Scientist: The target is ComFB, the late competence development protein, from Cyanophyceae.
Target sequence: MPSYRPSFKSSNQTPKQTNFTQNSRNVMEMLVAEEVEKQIESLPVKTASFIKSSEVAAYALNRLPSLYATSQKGWQKQWHHGKTELCQKITMAVGQGIVAVQRDPLRVNDPLRFQGDNKAMEALDKLKSVLQREDLSWENVTDVVEQTLINTSRGRITWRRVSTSDNDTFDWEKHRL
Starting minibinder, our first reference: NRYLKELFYDLFEPLILIYRAANSYKKYYGNKEKYKELKIIFNSFYNIFKKYFDKEFVDEFFDEIKKSQ

Backbone model:
Amino acid sequence: MPSYRPSFKSSNQTPKQTNFTQNSRNVMEMLVAEEVEKQIESLPVKTASFIKSSEVAAYALNRLPSLYATSQKGWQKQWHHGKTELCQKITMAVGQGIVAVQRDPLRVNDPLRFQGDNKAMEALDKLKSVLQREDLSWENVTDVVEQTLINTSRGRITWRRVSTSDNDTFDWEKHRL
Amino acid sequence: NRYLKELFYDLFEPLILIYRAANSYKKYYGNKEKYKELKIIFNSFYNIFKKYFDKEFVDEFFDEIKKSQ
Repeated sequence: MPSYRPSFKSSNQTPKQTNFTQNSRNVMEMLVAEEVEKQIESLPVKTASFIKSSEVAAYALNRLPSLYATSQKGWQKQWHHGKTELCQKITMAVGQGIVAVQRDPLRVNDPLRFQGDNKAMEALDKLKSVLQREDLSWENVTDVVEQTLINTSRGRITWRRVSTSDNDTFDWEKHRL
Repeated sequence: NRYLKELFYDLFEPLILIYRAANSYKKYYGNKEKYKELKIIFNSFYNIFKKYFDKEFVDEFFDEIKKSQ
């Protein structure tokens, strides 16, 4: 249960990015993101606040060609191509996306799972294990953590896990509690 | 208190994940709502830790989390 302390190894570098999706980029995603922001900013503030830019971007991307690049020069060429050859198509697709999202707002309560969602879910799961509370939620987590800190400082809770502090981690020895 | 140090060690990785999740929402998907929610939670942890621990320690602990990308 407490074996994930070695995973706290800190690095200034980006994690290993050796898979295909980390070494190529669809430039159209950037072009669409810029156009979505531009068009939403031109709307009344109240209207803009009800539009999810990610839904507009998804609508537009499904109607536009992909522009993949794996190098900086390739990226620059695809960017120039998108800006000069596809700008009207991008503008139209984004505009249609704004209309579509407004006419058919999300009626589902089953949003896509994103990488951020997975990390947030993993974080909450790890917190449940650390705090020994299966009922932990984002609404109560700060109260539970504070109560755990108080109880630990008063000796009401003791930790008996195997320490992994001899790994390459933040230097805890310089910061005595 | 040695047990407080063990608790801090256990909280390090979840806090990194919260920080990275917030940044991922902002950077890749433009989800300002989820970004804001996780940032509020992250900041709440910082404020709680400041109540009970040396400010210098807490500042360095949280700076290290932010560096871990």
All structures and binding outcomes here come from a structure prediction model; no assay has measured them. What does Tyr3→Leu do, near the start of helix 1?

Colleague: This substitution is predicted to leave the stability of the complex about the same, so the starting design remains the reference. Tyr3 lies against the target's Thr158 and Trp159; Leu3 touches Ile157 instead. The pose moves, and Asn1 loses its hydrogen bond to the backbone of the target's Thr152. Leucine is greasy enough to find a new nonpolar neighbor, which may offset the lost aromatic contact.

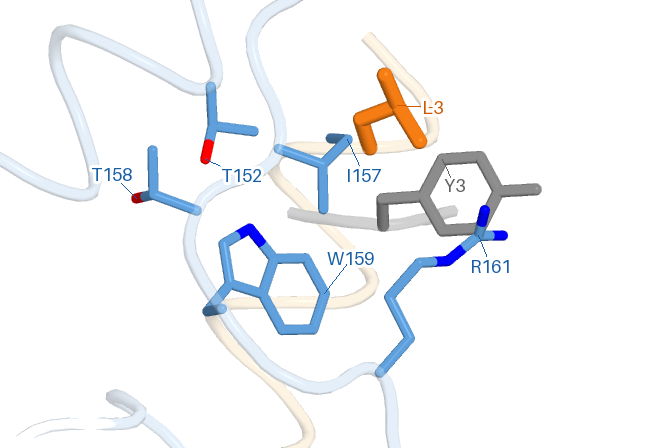
Close-up of Tyr3→Leu, with the old side chain gray, the new one orange and the target's Thr152, Ile157, Thr158, Trp159 and Arg161 blue. These views use one predicted model apiece and draw its polar contacts as dashes; the discussion ignores those that don't recur across predictions.

Scientist: Next is Glu60→Ile, on helix 3.

Colleague: No real change in stability is predicted, and the reference stays put. Glu60 hydrogen-bonds to the target's His175 and rests against it. Ile60 has no lasting contact with the target, and neighboring Phe57 also leaves His175. Isoleucine cannot replace a polar bond, but that bond seems to contribute little here.

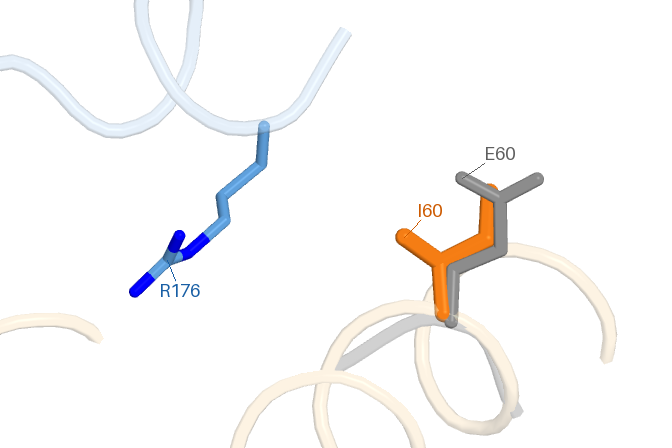
Close-up of Glu60→Ile, the old binder laid onto the new pose, with the target's Arg176 drawn.

Scientist: And a smaller, polar side chain there, Glu60→Thr?

Colleague: The complex is again predicted to be about as stable as the reference, which is kept. Thr60 makes no lasting contact, so the link to the target's His175 goes. In the moved pose, Glu6 also separates from the target's Trp159. Threonine is polar but shorter than glutamate and uncharged, which may be why it doesn't recover the contact.

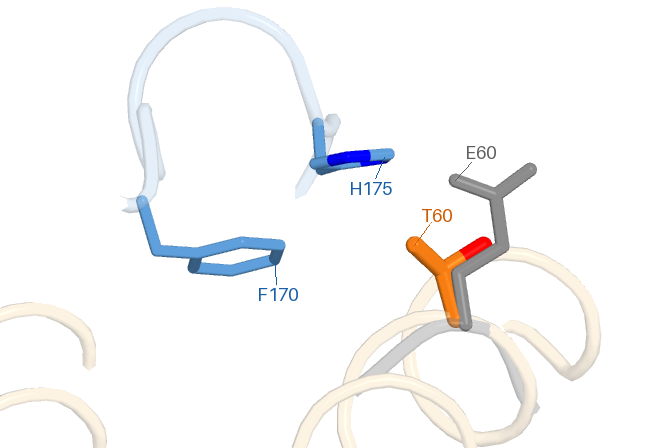
Close-up of Glu60→Thr, the old binder laid onto the new pose, with the target's Phe170 and His175 drawn.

Scientist: What about two aromatic swaps together, Phe12→Tyr/Phe61→Trp, on helices 1 and 3?

Colleague: Stability is predicted to be roughly level with the reference, so the pair isn't carried forward. Phe12 and Phe61 both sit against the target's Trp172, and neither replacement keeps a lasting contact. Tyr9 leaves Trp172 too, while Phe45 gains the target's Thr142. All the side chains involved are aromatic, so their character changes little; the contacts alone don't explain why losing so many costs nothing.

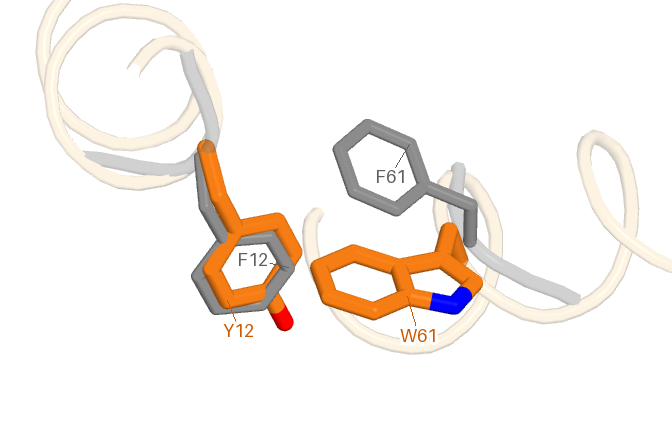
Close-up of Phe12→Tyr/Phe61→Trp, the old binder laid onto the new pose, with no target residue close enough to be drawn.

Scientist: Back to helix 3, with Glu60→Ser.

Colleague: Little difference in stability is predicted, and the reference is unchanged. Ser60 loses both the hydrogen bond and the packing at the target's His175, and Phe12 comes away from Trp172. Serine is probably too small to stand in for glutamate, yet the prediction shows no penalty.

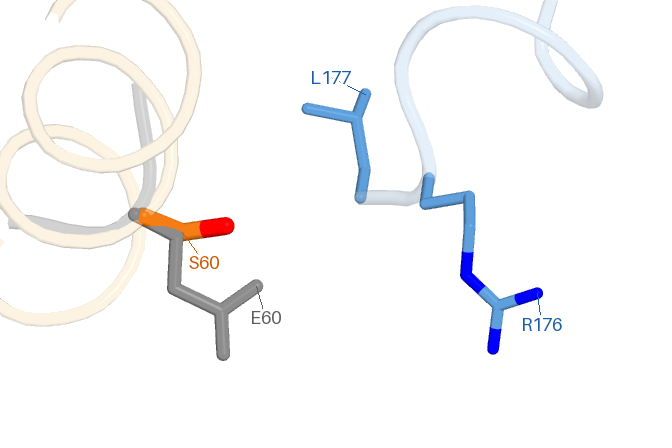
Close-up of Glu60→Ser, the old binder laid onto the new pose, with the target's Arg176 and Leu177 drawn.

Scientist: Does Glu60→Leu behave differently?

Colleague: It is predicted neither to stabilize nor to destabilize the complex noticeably, so the reference holds. Leu60 has no lasting target contact, and Glu6 again loses the target's Trp159 as the pose moves. Across isoleucine, threonine, serine and leucine, the contact with His175 looks dispensable in these predictions.

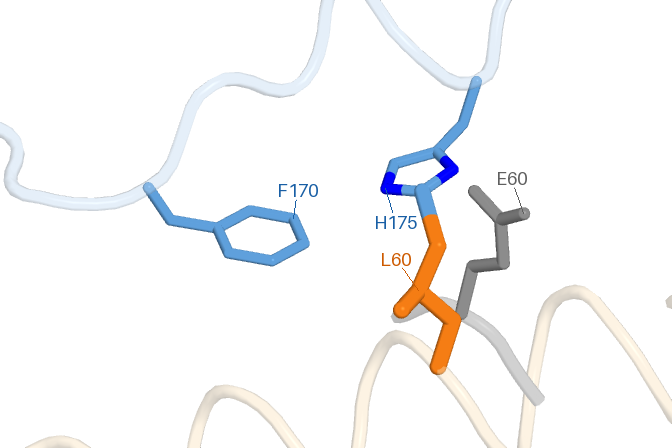
Close-up of Glu60→Leu, with the target's Phe170 and His175 drawn.

Scientist: Now Glu6→Leu, on helix 1.

Colleague: Stability is predicted to stay about where it was, and so does the reference. Glu6 lies against the target's Trp159; Leu6 keeps that contact and adds Arg161. Meanwhile Phe57 leaves His175 and Glu64 leaves Phe170. A nonpolar side chain suits the tryptophan, but losses elsewhere may cancel any benefit.

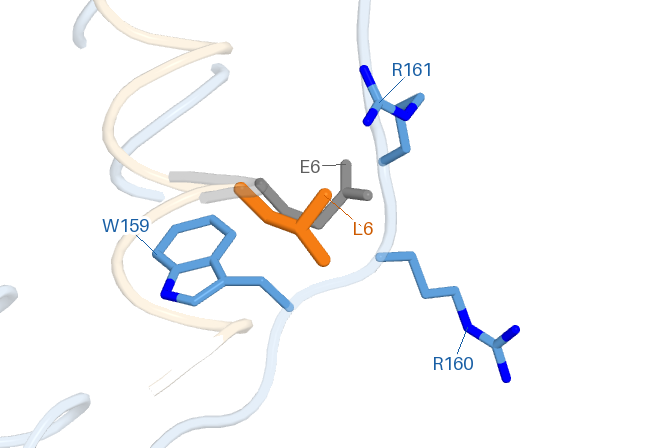
Close-up of Glu6→Leu, the old binder laid onto the new pose, with the target's Trp159, Arg160 and Arg161 drawn.

Scientist: Another pair: Leu11→Lys/Lys34→Ile, on helices 1 and 2.

Colleague: This design is predicted to destabilize the complex strongly, and the reference is retained. In the reference, Leu11 lightly touches the target's Leu127 and Val130, and Lys34 forms a salt bridge with Asp117. The model can't place the new design reliably, so its contacts can't be read. A charge put beside nonpolar residues and a lost salt bridge could both hurt; the pair doesn't say which matters more.

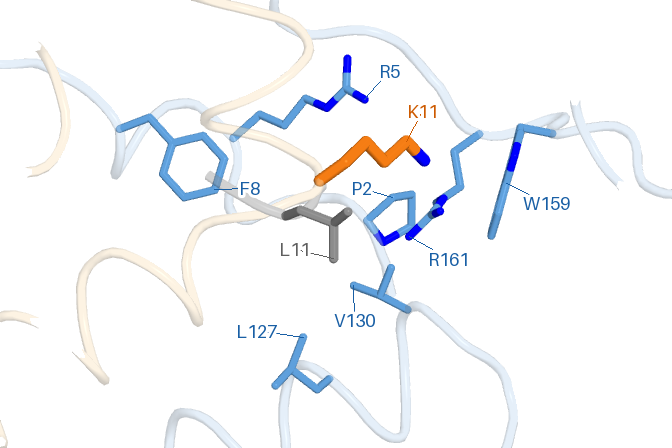
Close-up of Leu11→Lys, the variant laid onto the earlier design's pose, with the target's Pro2, Arg5, Phe8, Leu127, Val130, Trp159 and Arg161 drawn.

Scientist: Then Tyr9→Glu, on helix 1.

Colleague: The prediction is near-equal stability, and the reference carries on. Tyr9 rests on the target's Trp172, whereas Glu9 has no lasting contact. Phe12 also leaves Trp172, and Glu6 leaves Trp159. A charged side chain is a poor partner for tryptophan's ring, but the Trp172 contact again appears to carry little weight.

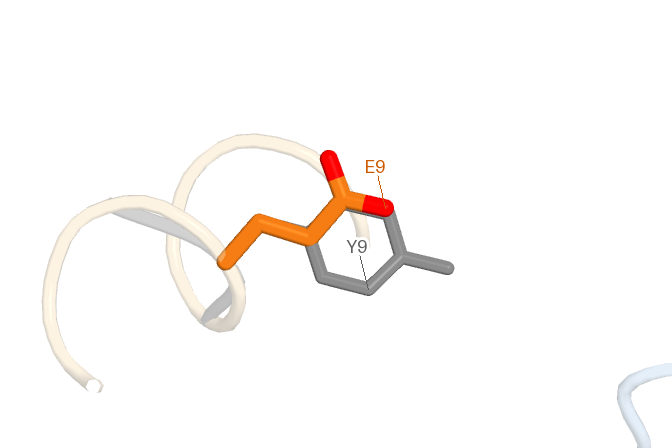
Close-up of Tyr9→Glu, the old binder laid onto the new pose, with no target residue close enough to be drawn.

Scientist: How does Phe8→Tyr/Lys34→Tyr fare?

Colleague: It is predicted to destabilize the complex, so the reference stays. Phe8's light touch on the target's Leu149 becomes an equally light one on Leu177. Lys34's salt bridge with Asp117 gives way to faint contact between Tyr34 and the target's Asp117 and Ala120. Tyr25 also loses its hydrogen bond to Asp117's backbone. Tyrosine has no positive charge to offer Asp117, a likely part of the cost, though the two substitutions aren't separated.

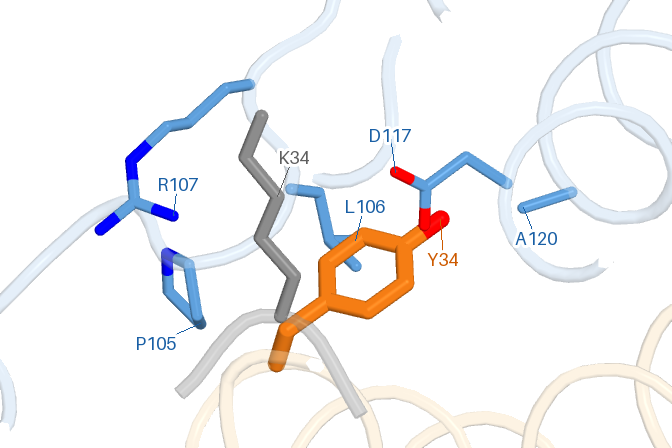
Close-up of Lys34→Tyr, with the target's Pro105, Leu106, Arg107, Asp117 and Ala120 drawn.

Scientist: On helix 1, what follows from Arg20→Gln?

Colleague: This one is predicted to stabilize the complex, and it becomes the new reference. Arg20 lies along the target's Lys119; Gln20 keeps that contact and adds a hydrogen bond to it. Ser24 gains a hydrogen bond to the backbone of the target's Gly116, while Phe12 and Phe61 leave Trp172. Removing a positive charge from beside a lysine probably helps.

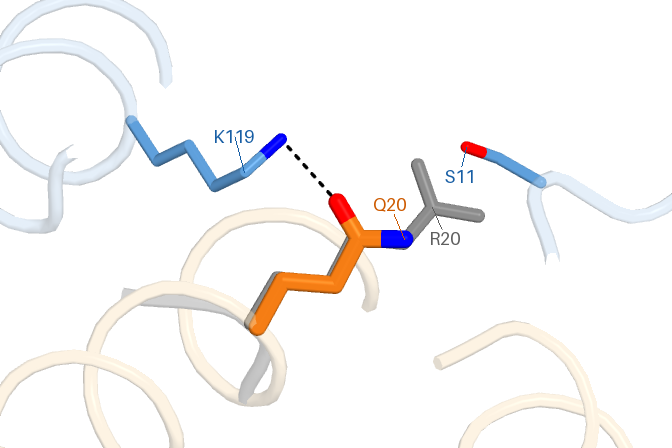
Close-up of Arg20→Gln, the old binder laid onto the new pose, with the target's Ser11 and Lys119 drawn.

Scientist: With Gln20 in place, consider Leu17→Trp/Tyr29→Glu, in helix 1 and the loop after it.

Colleague: Against the Gln20 reference, stability is predicted to be about equal, and the pair isn't adopted. Trp17 keeps Leu17's contacts with the target's Glu122, Ala123 and Lys126 and adds Lys119. Position 29 has no lasting contact before or after. Glu13, however, loses its salt bridge with Lys126, while Asp10 gains the target's Val162. The larger aromatic surface may be offset by that lost salt bridge.

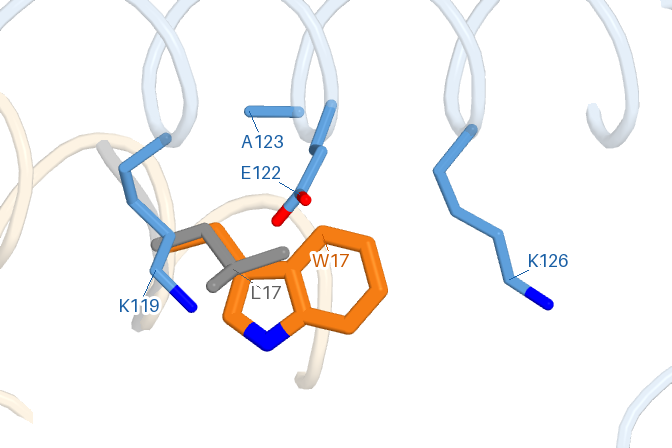
Close-up of Leu17→Trp, the old binder laid onto the new pose, with the target's Lys119, Glu122, Ala123 and Lys126 drawn.

Scientist: And Lys26→Tyr, near the end of helix 1?

Colleague: The complex is predicted to be destabilized, so the Gln20 design remains the reference. Neither Lys26 nor Tyr26 has a lasting target contact. Phe45 even gains the target's Leu127, and Tyr52 gains Glu146. The contacts don't explain this result.

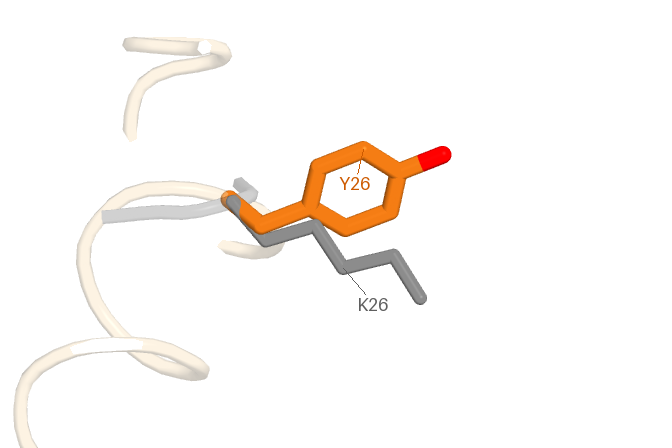
Close-up of Lys26→Tyr, the old binder laid onto the new pose, with no target residue close enough to be drawn.

Scientist: Next, Glu6→Ile/Asp10→Lys, both on helix 1.

Colleague: Together they are predicted to stabilize the complex, and this design is the new reference. Ile6 keeps Glu6's place against the target's Trp159. Asp10 touches Val130 and hydrogen-bonds to Trp159; Lys10 touches both and hydrogen-bonds to the backbone of Arg160. Lysine's long chain may serve both roles. Because Glu6→Leu alone was about neutral in the starting design, Lys10 may matter more, but the pair doesn't prove it.

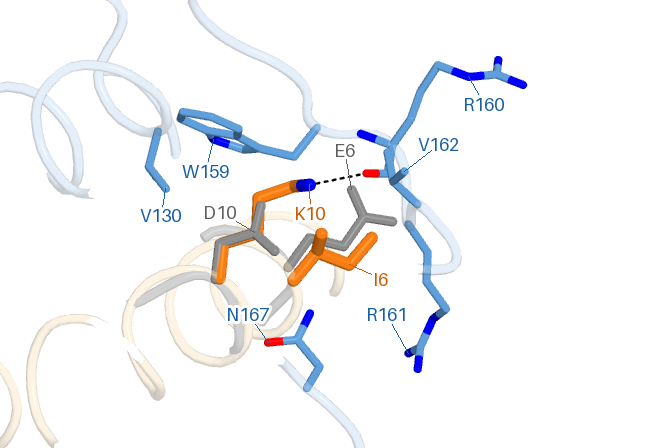
Close-up of Glu6→Ile/Asp10→Lys, the old binder laid onto the new pose, with the target's Val130, Trp159, Arg160, Arg161, Val162 and Asn167 drawn.

Scientist: From that reference, what about Lys5→Ile/Ile16→Val, again on helix 1?

Colleague: Stability is predicted to hold about steady, and the reference doesn't change. Lys5 hydrogen-bonds to the backbone of the target's Leu177, which isoleucine's nonpolar side chain cannot do. Ile16's slight touch on Thr169 also disappears with valine. Both contacts seem marginal.

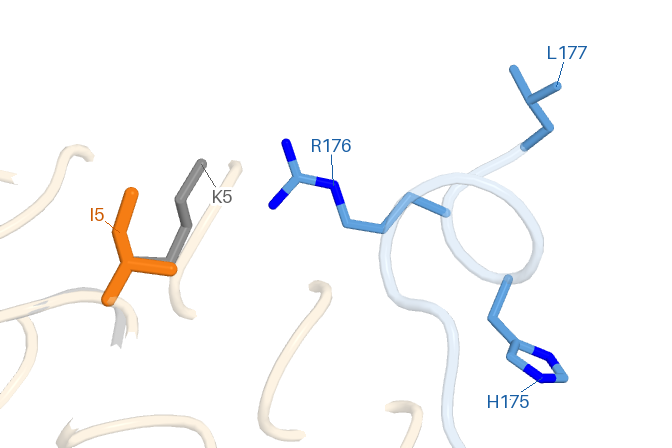
Close-up of Lys5→Ile, with the target's His175, Arg176 and Leu177 drawn.

Scientist: And Gln20→Arg/Lys34→Leu, on helices 1 and 2?

Colleague: That pair is predicted to destabilize the complex, so the reference stands. Arg20 only grazes the target's Lys119 and loses Gln20's hydrogen bond. Leu34 loses the salt bridge with Asp117 and finds no lasting contact. Restoring like charges at Lys119 and removing the opposite charge at Asp117 both plausibly hurt, but their shares can't be separated.

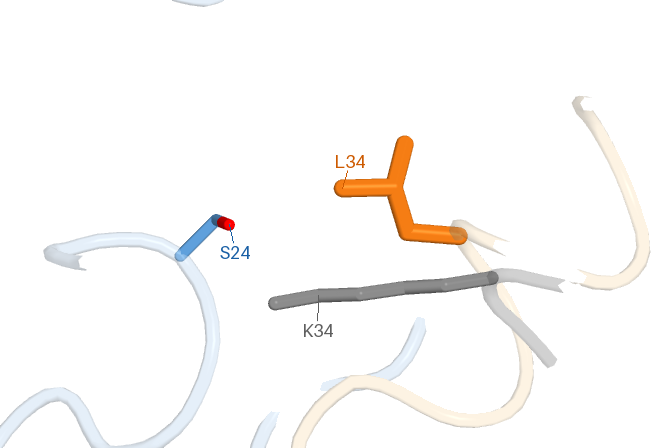
Close-up of Lys34→Leu, the old binder laid onto the new pose, with the target's Ser24 drawn.

Scientist: Which design is best overall?

Colleague: The one carrying Glu6→Ile, Asp10→Lys and Arg20→Gln, which is predicted to be more stable in complex than the starting design.
Final design: NRYLKILFYKLFEPLILIYQAANSYKKYYGNKEKYKELKIIFNSFYNIFKKYFDKEFVDEFFDEIKKSQ

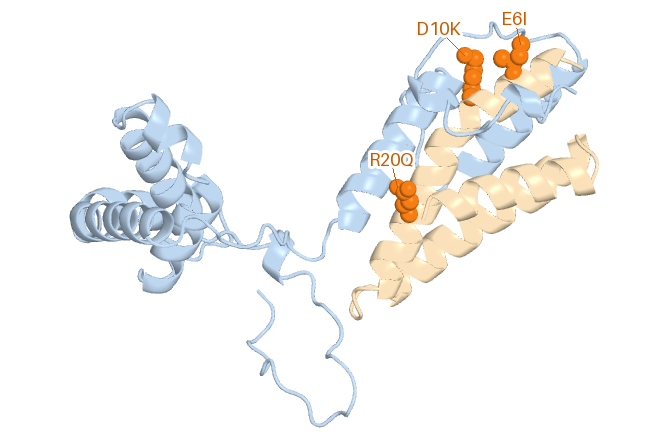
The whole final complex, target pale blue and binder pale orange, with the side chains that differ from the start as orange spheres.

Scientist: So what does this target want from a binder?

Colleague: The predictions favor a nonpolar core with matched polar contacts around it. Leu4, Leu7 and Phe49 meet the target's Leu149; Ile18, Leu38 and Ile41 surround Trp138; Phe45 covers Val141 and Val145. Those positions weren't varied, so their importance is read from contacts alone. Position 11 probably wants to stay nonpolar, though its lysine was tried only alongside a change at 34.

Around that core, charge should complement the target. Position 34 favors lysine, facing Asp117: isoleucine, tyrosine and leucine all came with predicted losses, each time beside another substitution. Position 20 favors neutral, polar glutamine over arginine next to Lys119. Lysine at 10 looks useful near Trp159 and Arg160, and position 6 accepts leucine or isoleucine against Trp159, although the gain there came from a pair.

Positions 3, 9 and 60 tolerate change, so contacts with Trp172 or His175 are weaker guides. Avoid tyrosine at 26, even though the reason is unclear.